User: What chemical problem does this site on a DUF669 domain-containing protein from Bacillota pose for a minibinder?

Target: MSIFDGYKREEYHHLTPGDYRVVITEVQEAVSRTSGNPMLIVSVKPNGSDITIKHYIVKNQWFNRNLTELKDSFKIAEGDNEILGWIGAMGAAKLIEDDNGYMKVRRFISPQRQADLPEWQGEAPQRQQVSDFSQVDLDDDDLPF

Starting binder: NRRRLSREERLRAFFEYYLANRGKRSDDDLYEMAKDFFHDDFELFLEFAAIVQRFLEAERRRQ

This is the structural model for those sequences.
């Protein structure tokens, strides 16, 4: 019997489809080239992975549903539209794999369903505090975009 | 026939499905089904969403 009998490669950090805690790492406002409508580009980092997944919320007939789902998941108050302040918020997402092998956010998950998810691995970013920059040249490296 | 549909054919196919099912399924259900149908091509999903939006706007104007 060889010491190597039963060996299988361990891929503990490979991201697979499923439900994950996620942290917002970037939020950008843009315009959809497809419709000309405004949209949000929300970048999230899944628990246990160093990848970033971009999720797009276009201002179309489903915007209210999609934004509500996002705000609920990340515990962002209904009137809080300061998107730079969303960076560092933790919520949860169902991740799926498309036919090309890329991970996508299928939906954001309500706080009630988050309790059973694995704890965050490592140091999560704190939500970004907006400070007054009226009198000081700012280092661009201190801004999230 | 097992031919893969072109992007335009996929848009037409699901838009026709959407039109046929609006009274039978909720808008939320149709949205979830659209996300599943276009899961592998997000730009195509956005094209579908834009087509539906323009259709609904045109409907409102005819009132």
């Amino acid at each position: 019997m060889s010491i190597f009998d039963g060996y299988k490669r361990e891929e503990y950090h490979h991201l697979t489809p499923g439900d994950y805690r996620v942290v917002i790492t970037e939020v950008q406002e843009a315009v959809s080239r497809t419709s000309g409508n405004p949209m949000l580009i929300v970048s999230v980092k899944p628990n246990g992975s160093d990848i970033t997944i971009k999720h797009y919320i276009v201002k179309n007939q489903w915007f209210n549903r999609n934004l509500t789902e996002l705000k609920d998941s990340f515990k962002i108050a209904e009137g809080d539209n300061e998107i730079l302040g969303w960076i560092g918020a933790m919520g949860a997402a169902k991740l799926i794999e498309d036919d090309n092998g890329y991970m996508k956010v299928r939906r954001f998950i309500s706080p009630q369903r988050q309790a059973d998810l694995p704890e965050w691995q490592g140091e999560a970013p704190q939500r970004q505090q907006v400070s007054d920059f009226s009198q000081v040249d700012l280092d661009d490296d201190d801004l999230p975009f | 026939n097992r031919r893969r549909l072109s992007r335009e054919e996929r848009l037409r196919a699901f838009f026709e499905y959407y039109l046929a099912n609006r009274g039978k399924r909720s808008d939320d259900d149709l949205y979830e089904m659209a996300k599943d149908f276009f899961h592998d091509d997000f730009e195509l999903f956005l094209e579908f969403a834009a087509i539906v939006q323009r259709f609904l706007e045109a409907e409102r104007r005819r009132q």

Reply: The binder must satisfy charged and aromatic surfaces side by side. Its second helix faces target R65 and R106, while its third spans target W62 and the loop around T34. All structures and binding effects here are a model's predictions, not measurements.

User: Will K35->E, D36->E and D40->H let the binder engage the target more strongly?

Reply: No, far less strongly, the model predicts, and it cannot place the variant reliably. In the starting design, binder K35 hydrogen-bonds to the backbone of target R106, D36 pairs with that arginine's charge, and D40 lies against target D99. Removing like-charge pairs at 35 and 40 apparently isn't enough.

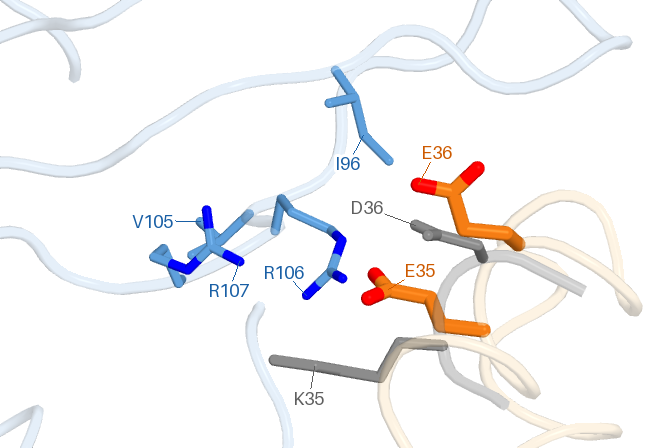
K35->E and D36->E laid onto the earlier pose near target R106 and R107, with old side chains gray, new ones orange and target residues blue. The close-ups each come from a single predicted structure, whose polar contacts are dashed; only those that persist from model to model count as bonds in the text.

User: How does Y31->R with K35->S compare in affinity?

Reply: It is predicted to fall far short, with no dependable pose. Binder Y31 touches target W62, R65 and N66. Arginine there may repel R65, while serine probably cannot replace lysine's contact with target R106.

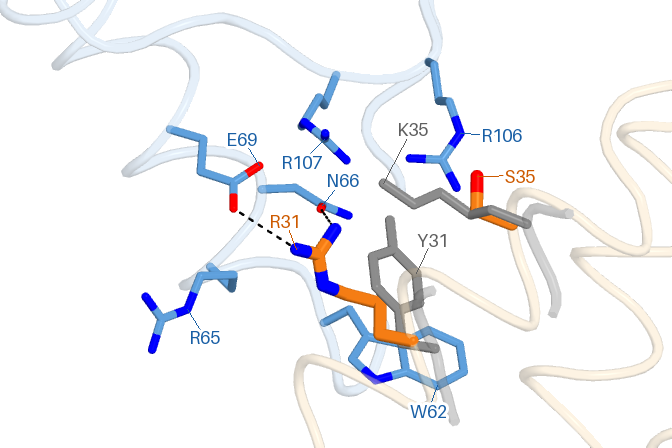
Y31->R and K35->S near target W62, R65, N66 and R106.

User: Claim: D28->T, D40->E and E47->R make a better binder. Agree or disagree?

Reply: Disagree; predicted binding is much worse and the placement uncertain. Threonine cannot keep binder D28's salt bridge to target R65, a plausible cost, though the contacts with target D99 and T34 may also suffer.

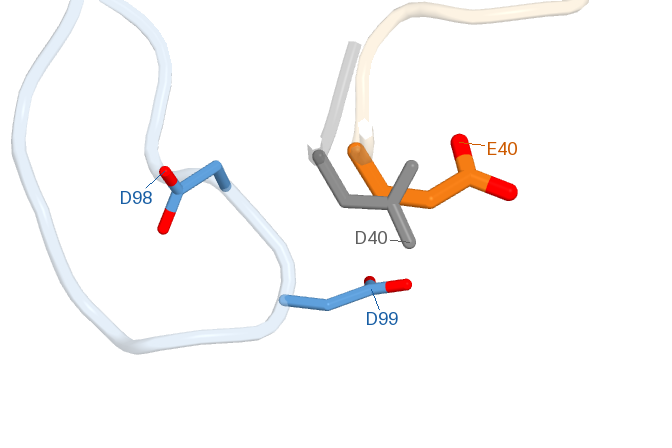
D40->E near target D98 and D99.

User: Are E32->D, H39->L and L46->H an improvement or a regression?

Reply: A predicted improvement, and this becomes the working design. The shorter binder D32 keeps the salt bridges to target R65 and R106. Loop residue L39 settles against target I96, which histidine only grazed, while H46 loosens the contact with target T34 and V58. The hydrophobic pairing may help, but no substitution is isolated.

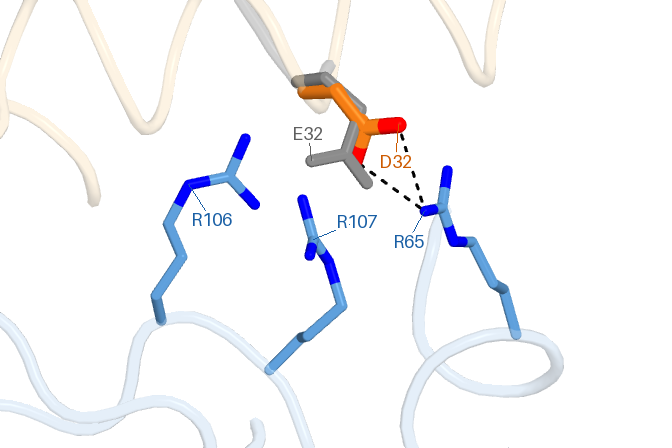
E32->D near target R65, R106 and R107.

User: Do D27->A, D28->Q and D36->E leave the target bound more firmly?

Reply: No, far less firmly in the prediction, which finds no trustworthy arrangement. Binder D27 only brushes target W62, but D28 and D36 pair with target R65 and R106. Neutralizing one of those acids and lengthening the other may disrupt both pairings.

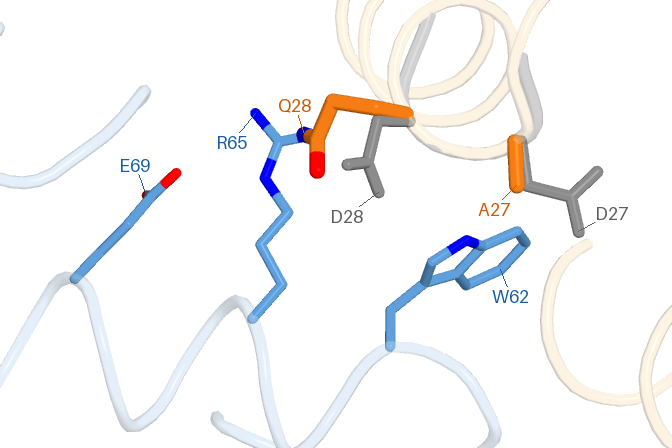
D28->Q and D27->A laid onto the earlier pose near target W62, R65 and E69.

User: Does the variant with E47->M and F48->S lose or gain affinity?

Reply: It is expected to lose a great deal, and its position is unresolved. Binder E47 rests against target T34, and F48 hardly reaches target W62. Those modest contacts don't explain the result; perhaps phenylalanine supports the binder's own fold.

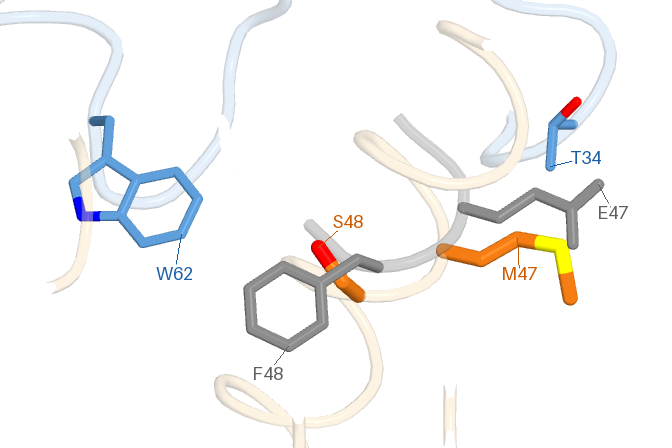
E47->M and F48->S near target T34 and W62.

User: Will F42->H, E43->K and A50->P strengthen binding?

Reply: No, modelled binding is far weaker, without a reliable pose. Binder F42 lies against target K104 and A50 against target S35, while E43 has no lasting partner. Proline in the middle of the third helix could distort it.

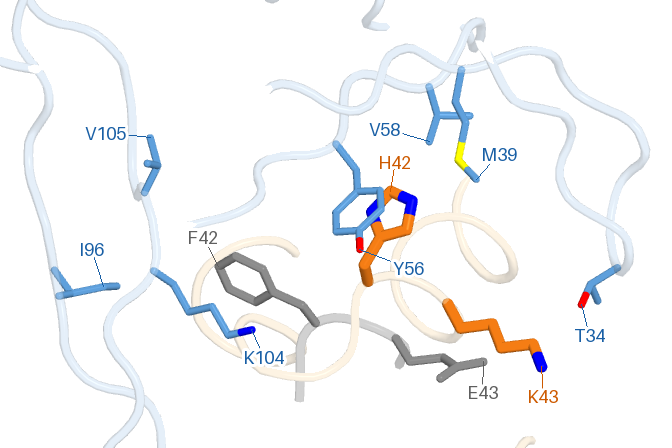
F42->H and E43->K near target Y56, V58 and K104.

User: How does D27->E with L56->M compare with the working design?

Reply: It falls short in predicted affinity. Binder position 27 still just brushes target W62, while M56 contacts target Q61 more fully than leucine does. Binder E43 and H46 also reach the target's tail at P144 and F145, so the contacts leave the decline unexplained.

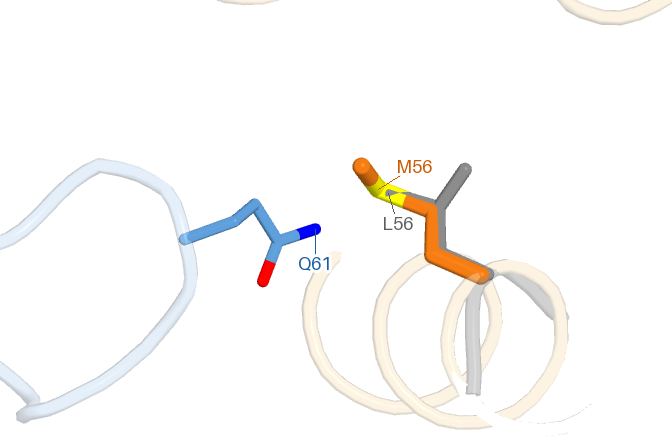
L56->M beside target Q61.

User: Claim: K35->N, F42->Q and V52->R give a better binder. Agree?

Reply: Disagree; it is predicted to bind far worse and cannot be positioned with confidence. Binder K35, F42 and V52 lie against target R106, K104 and W62, respectively. The replacements may offer these partners less suitable nonpolar surface.

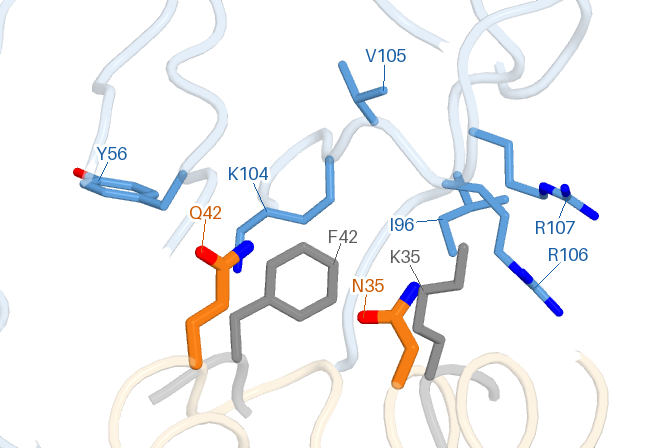
K35->N and F42->Q near target K104 and R106.

User: Is Y31->E with D40->M an improvement or a regression?

Reply: A large predicted improvement, making this the working design. Binder E31 keeps tyrosine's contact with target W62 and hydrogen bond to N66, and adds a salt bridge to R65. M40 only skims target D98 but removes an acid from beside target D99. Binder D32 also gains target R107, while K35 loses its backbone hydrogen bond to target R106. Better charge matching at both substituted positions may be responsible.

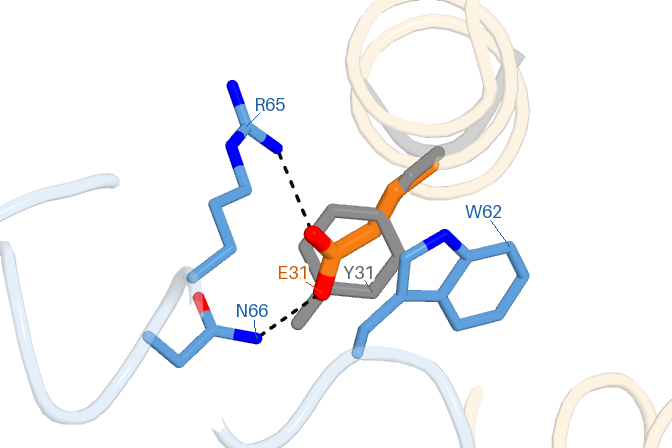
Y31->E near target W62, R65 and N66.

User: Do L39->N, E47->M and A49->I hold the target more firmly?

Reply: No, much less firmly by prediction, with no credible placement. Binder L39 now just grazes target D98, and E47 touches target T34. Binder A49 sits against target W62 and makes a backbone hydrogen bond with Q61, where bulky isoleucine might not fit.

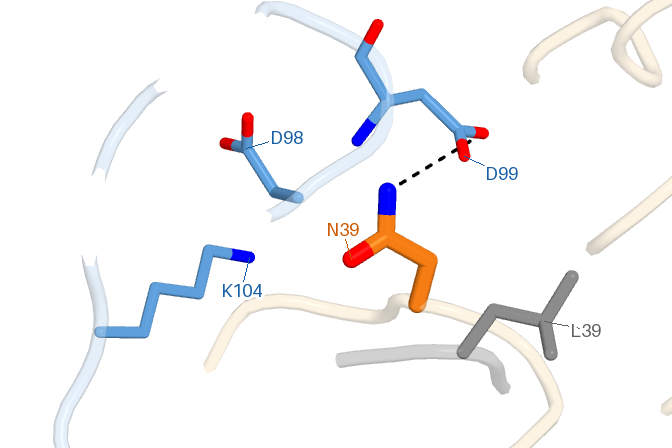
L39->N near target D98, D99 and K104.

User: Does Q53->L with L56->F lose or gain affinity?

Reply: It loses heavily in the model. Binder L53 touches target N60 and Q61 but cannot make glutamine's hydrogen bond to N37. F56 gives up leucine's contact with target Q61, and binder A49's bond to Q61 also disappears. This polar patch seems poorly suited to the more hydrophobic pair.

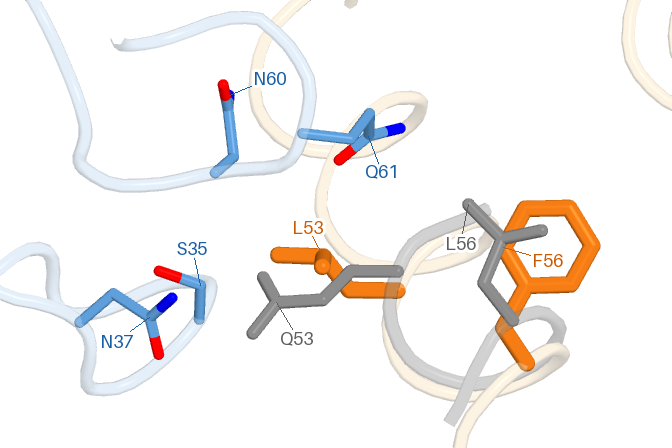
Q53->L and L56->F near target N37, N60 and Q61.

User: Will D28->Y, E31->Y and Q53->S engage the target more strongly?

Reply: No, less strongly, the model suggests. Both tyrosines touch target W62 and hydrogen-bond to N66, but binder positions 28, 31 and 32 all lose their salt bridges to target R65. Binder S53 bonds to target Q61 instead of N37. New contacts from the binder's loop to target D99 and K104 apparently don't compensate.

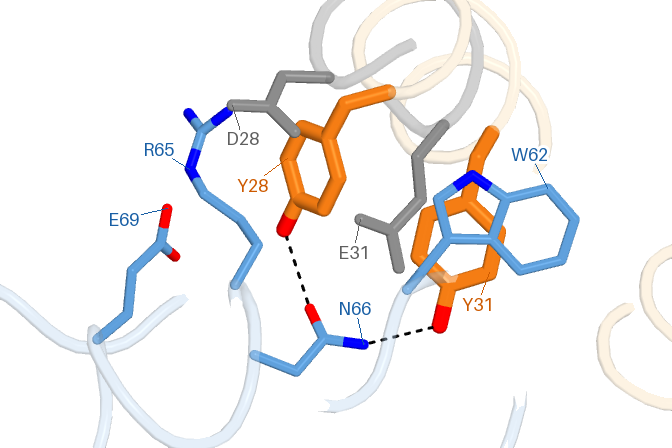
D28->Y and E31->Y near target W62, R65 and N66.

User: How does D28->Y with D36->F compare?

Reply: Its predicted affinity falls far short. Binder Y28 touches target R65 and hydrogen-bonds to R107, while F36 scarcely meets target R106. Both original salt bridges vanish, as does binder D32's to target R65. Aromatic rings seem poor replacements for these charges.

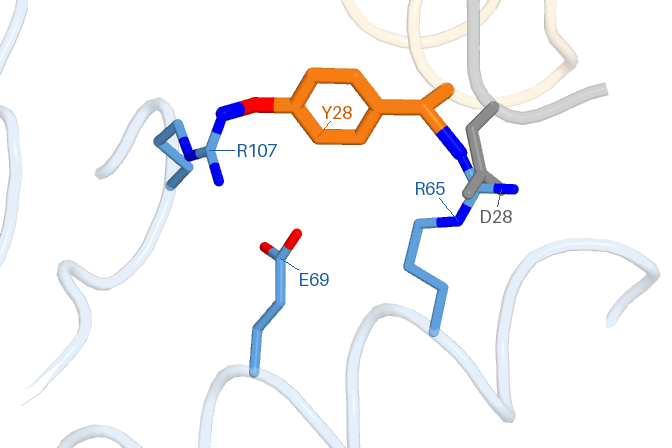
D28->Y near target R65, E69 and R107.

User: Claim: F42->P with I51->L binds better. Agree or disagree?

Reply: Disagree; predicted binding is about equal, so the working design stays. Binder P42 retains little of phenylalanine's contact with target K104, and position 51 has no consistent target partner either way. The ring appears dispensable, and proline may be tolerated because it sits near the helix's start.

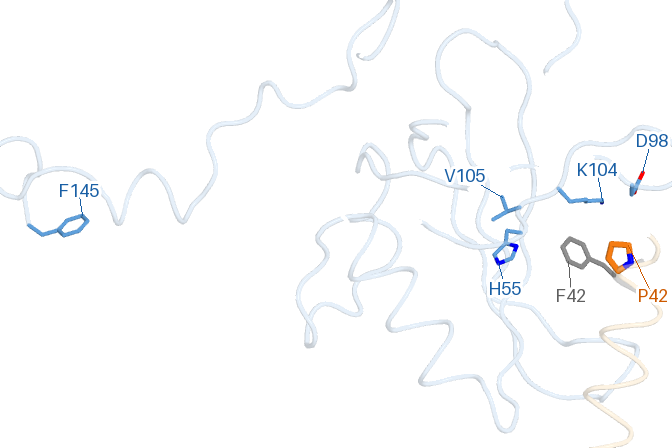
F42->P near target K104 and F145.

User: Are R3->K, F42->P and H46->E an improvement or a regression?

Reply: Neither; the variant is predicted to perform on par and is not kept. Binder position 3 stays off the interface, and P42 contacts target F145 in place of K104. Binder E46 keeps histidine's contact with target F145, touches T34 and V58, and hydrogen-bonds to S32 and S35. These additions bring no evident net benefit.

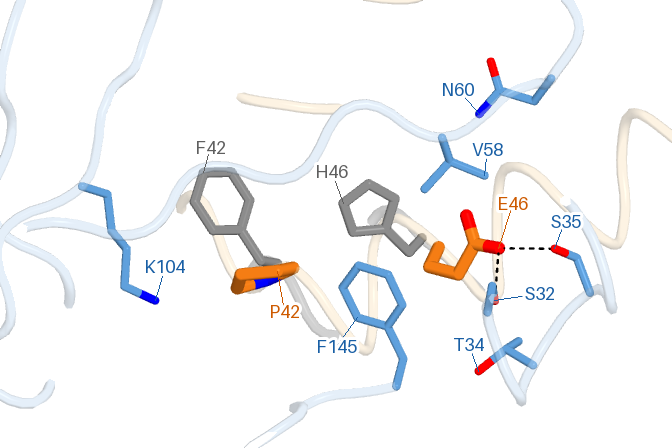
H46->E and F42->P near target S32, T34, S35 and F145.

User: Which design is best overall?

Reply: The one carrying Y31->E, E32->D, H39->L, D40->M and L46->H, which is predicted to bind far better than the start, with a confidently modelled interface.

Final binder: NRRRLSREERLRAFFEYYLANRGKRSDDDLEDMAKDFFLMDFELFHEFAAIVQRFLEAERRRQ

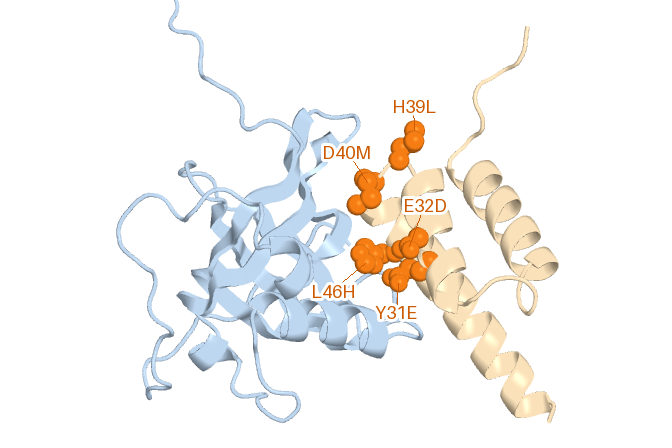
The final complex, with the target pale blue, the binder pale orange and side chains that differ from the start as orange spheres.

User: What does this target want from a binder?

Reply: The predictions favor an acidic second helix: binder D28, E31 and D32 around target R65, with D32 and D36 meeting target R106 and D32 also reaching R107. They favor keeping binder K35 against target R106 despite the like charge, and nonpolar residues at loop positions 39 and 40, near target D98 and D99.

On the third helix, they favor small A49 against target W62, A50 by target S35, a hydrogen-bonding Q53 for target N37, and aliphatic V52 and L56 beside target Q61. Binder positions 42 and 46 look more permissive.

They disfavor removing the acids that face the arginines, adding positive charge near target R65, placing proline mid-helix, and putting bulky hydrophobic groups at binder positions 49, 53 and 56. Every variant combines substitutions, so these preferences for individual positions remain inferences.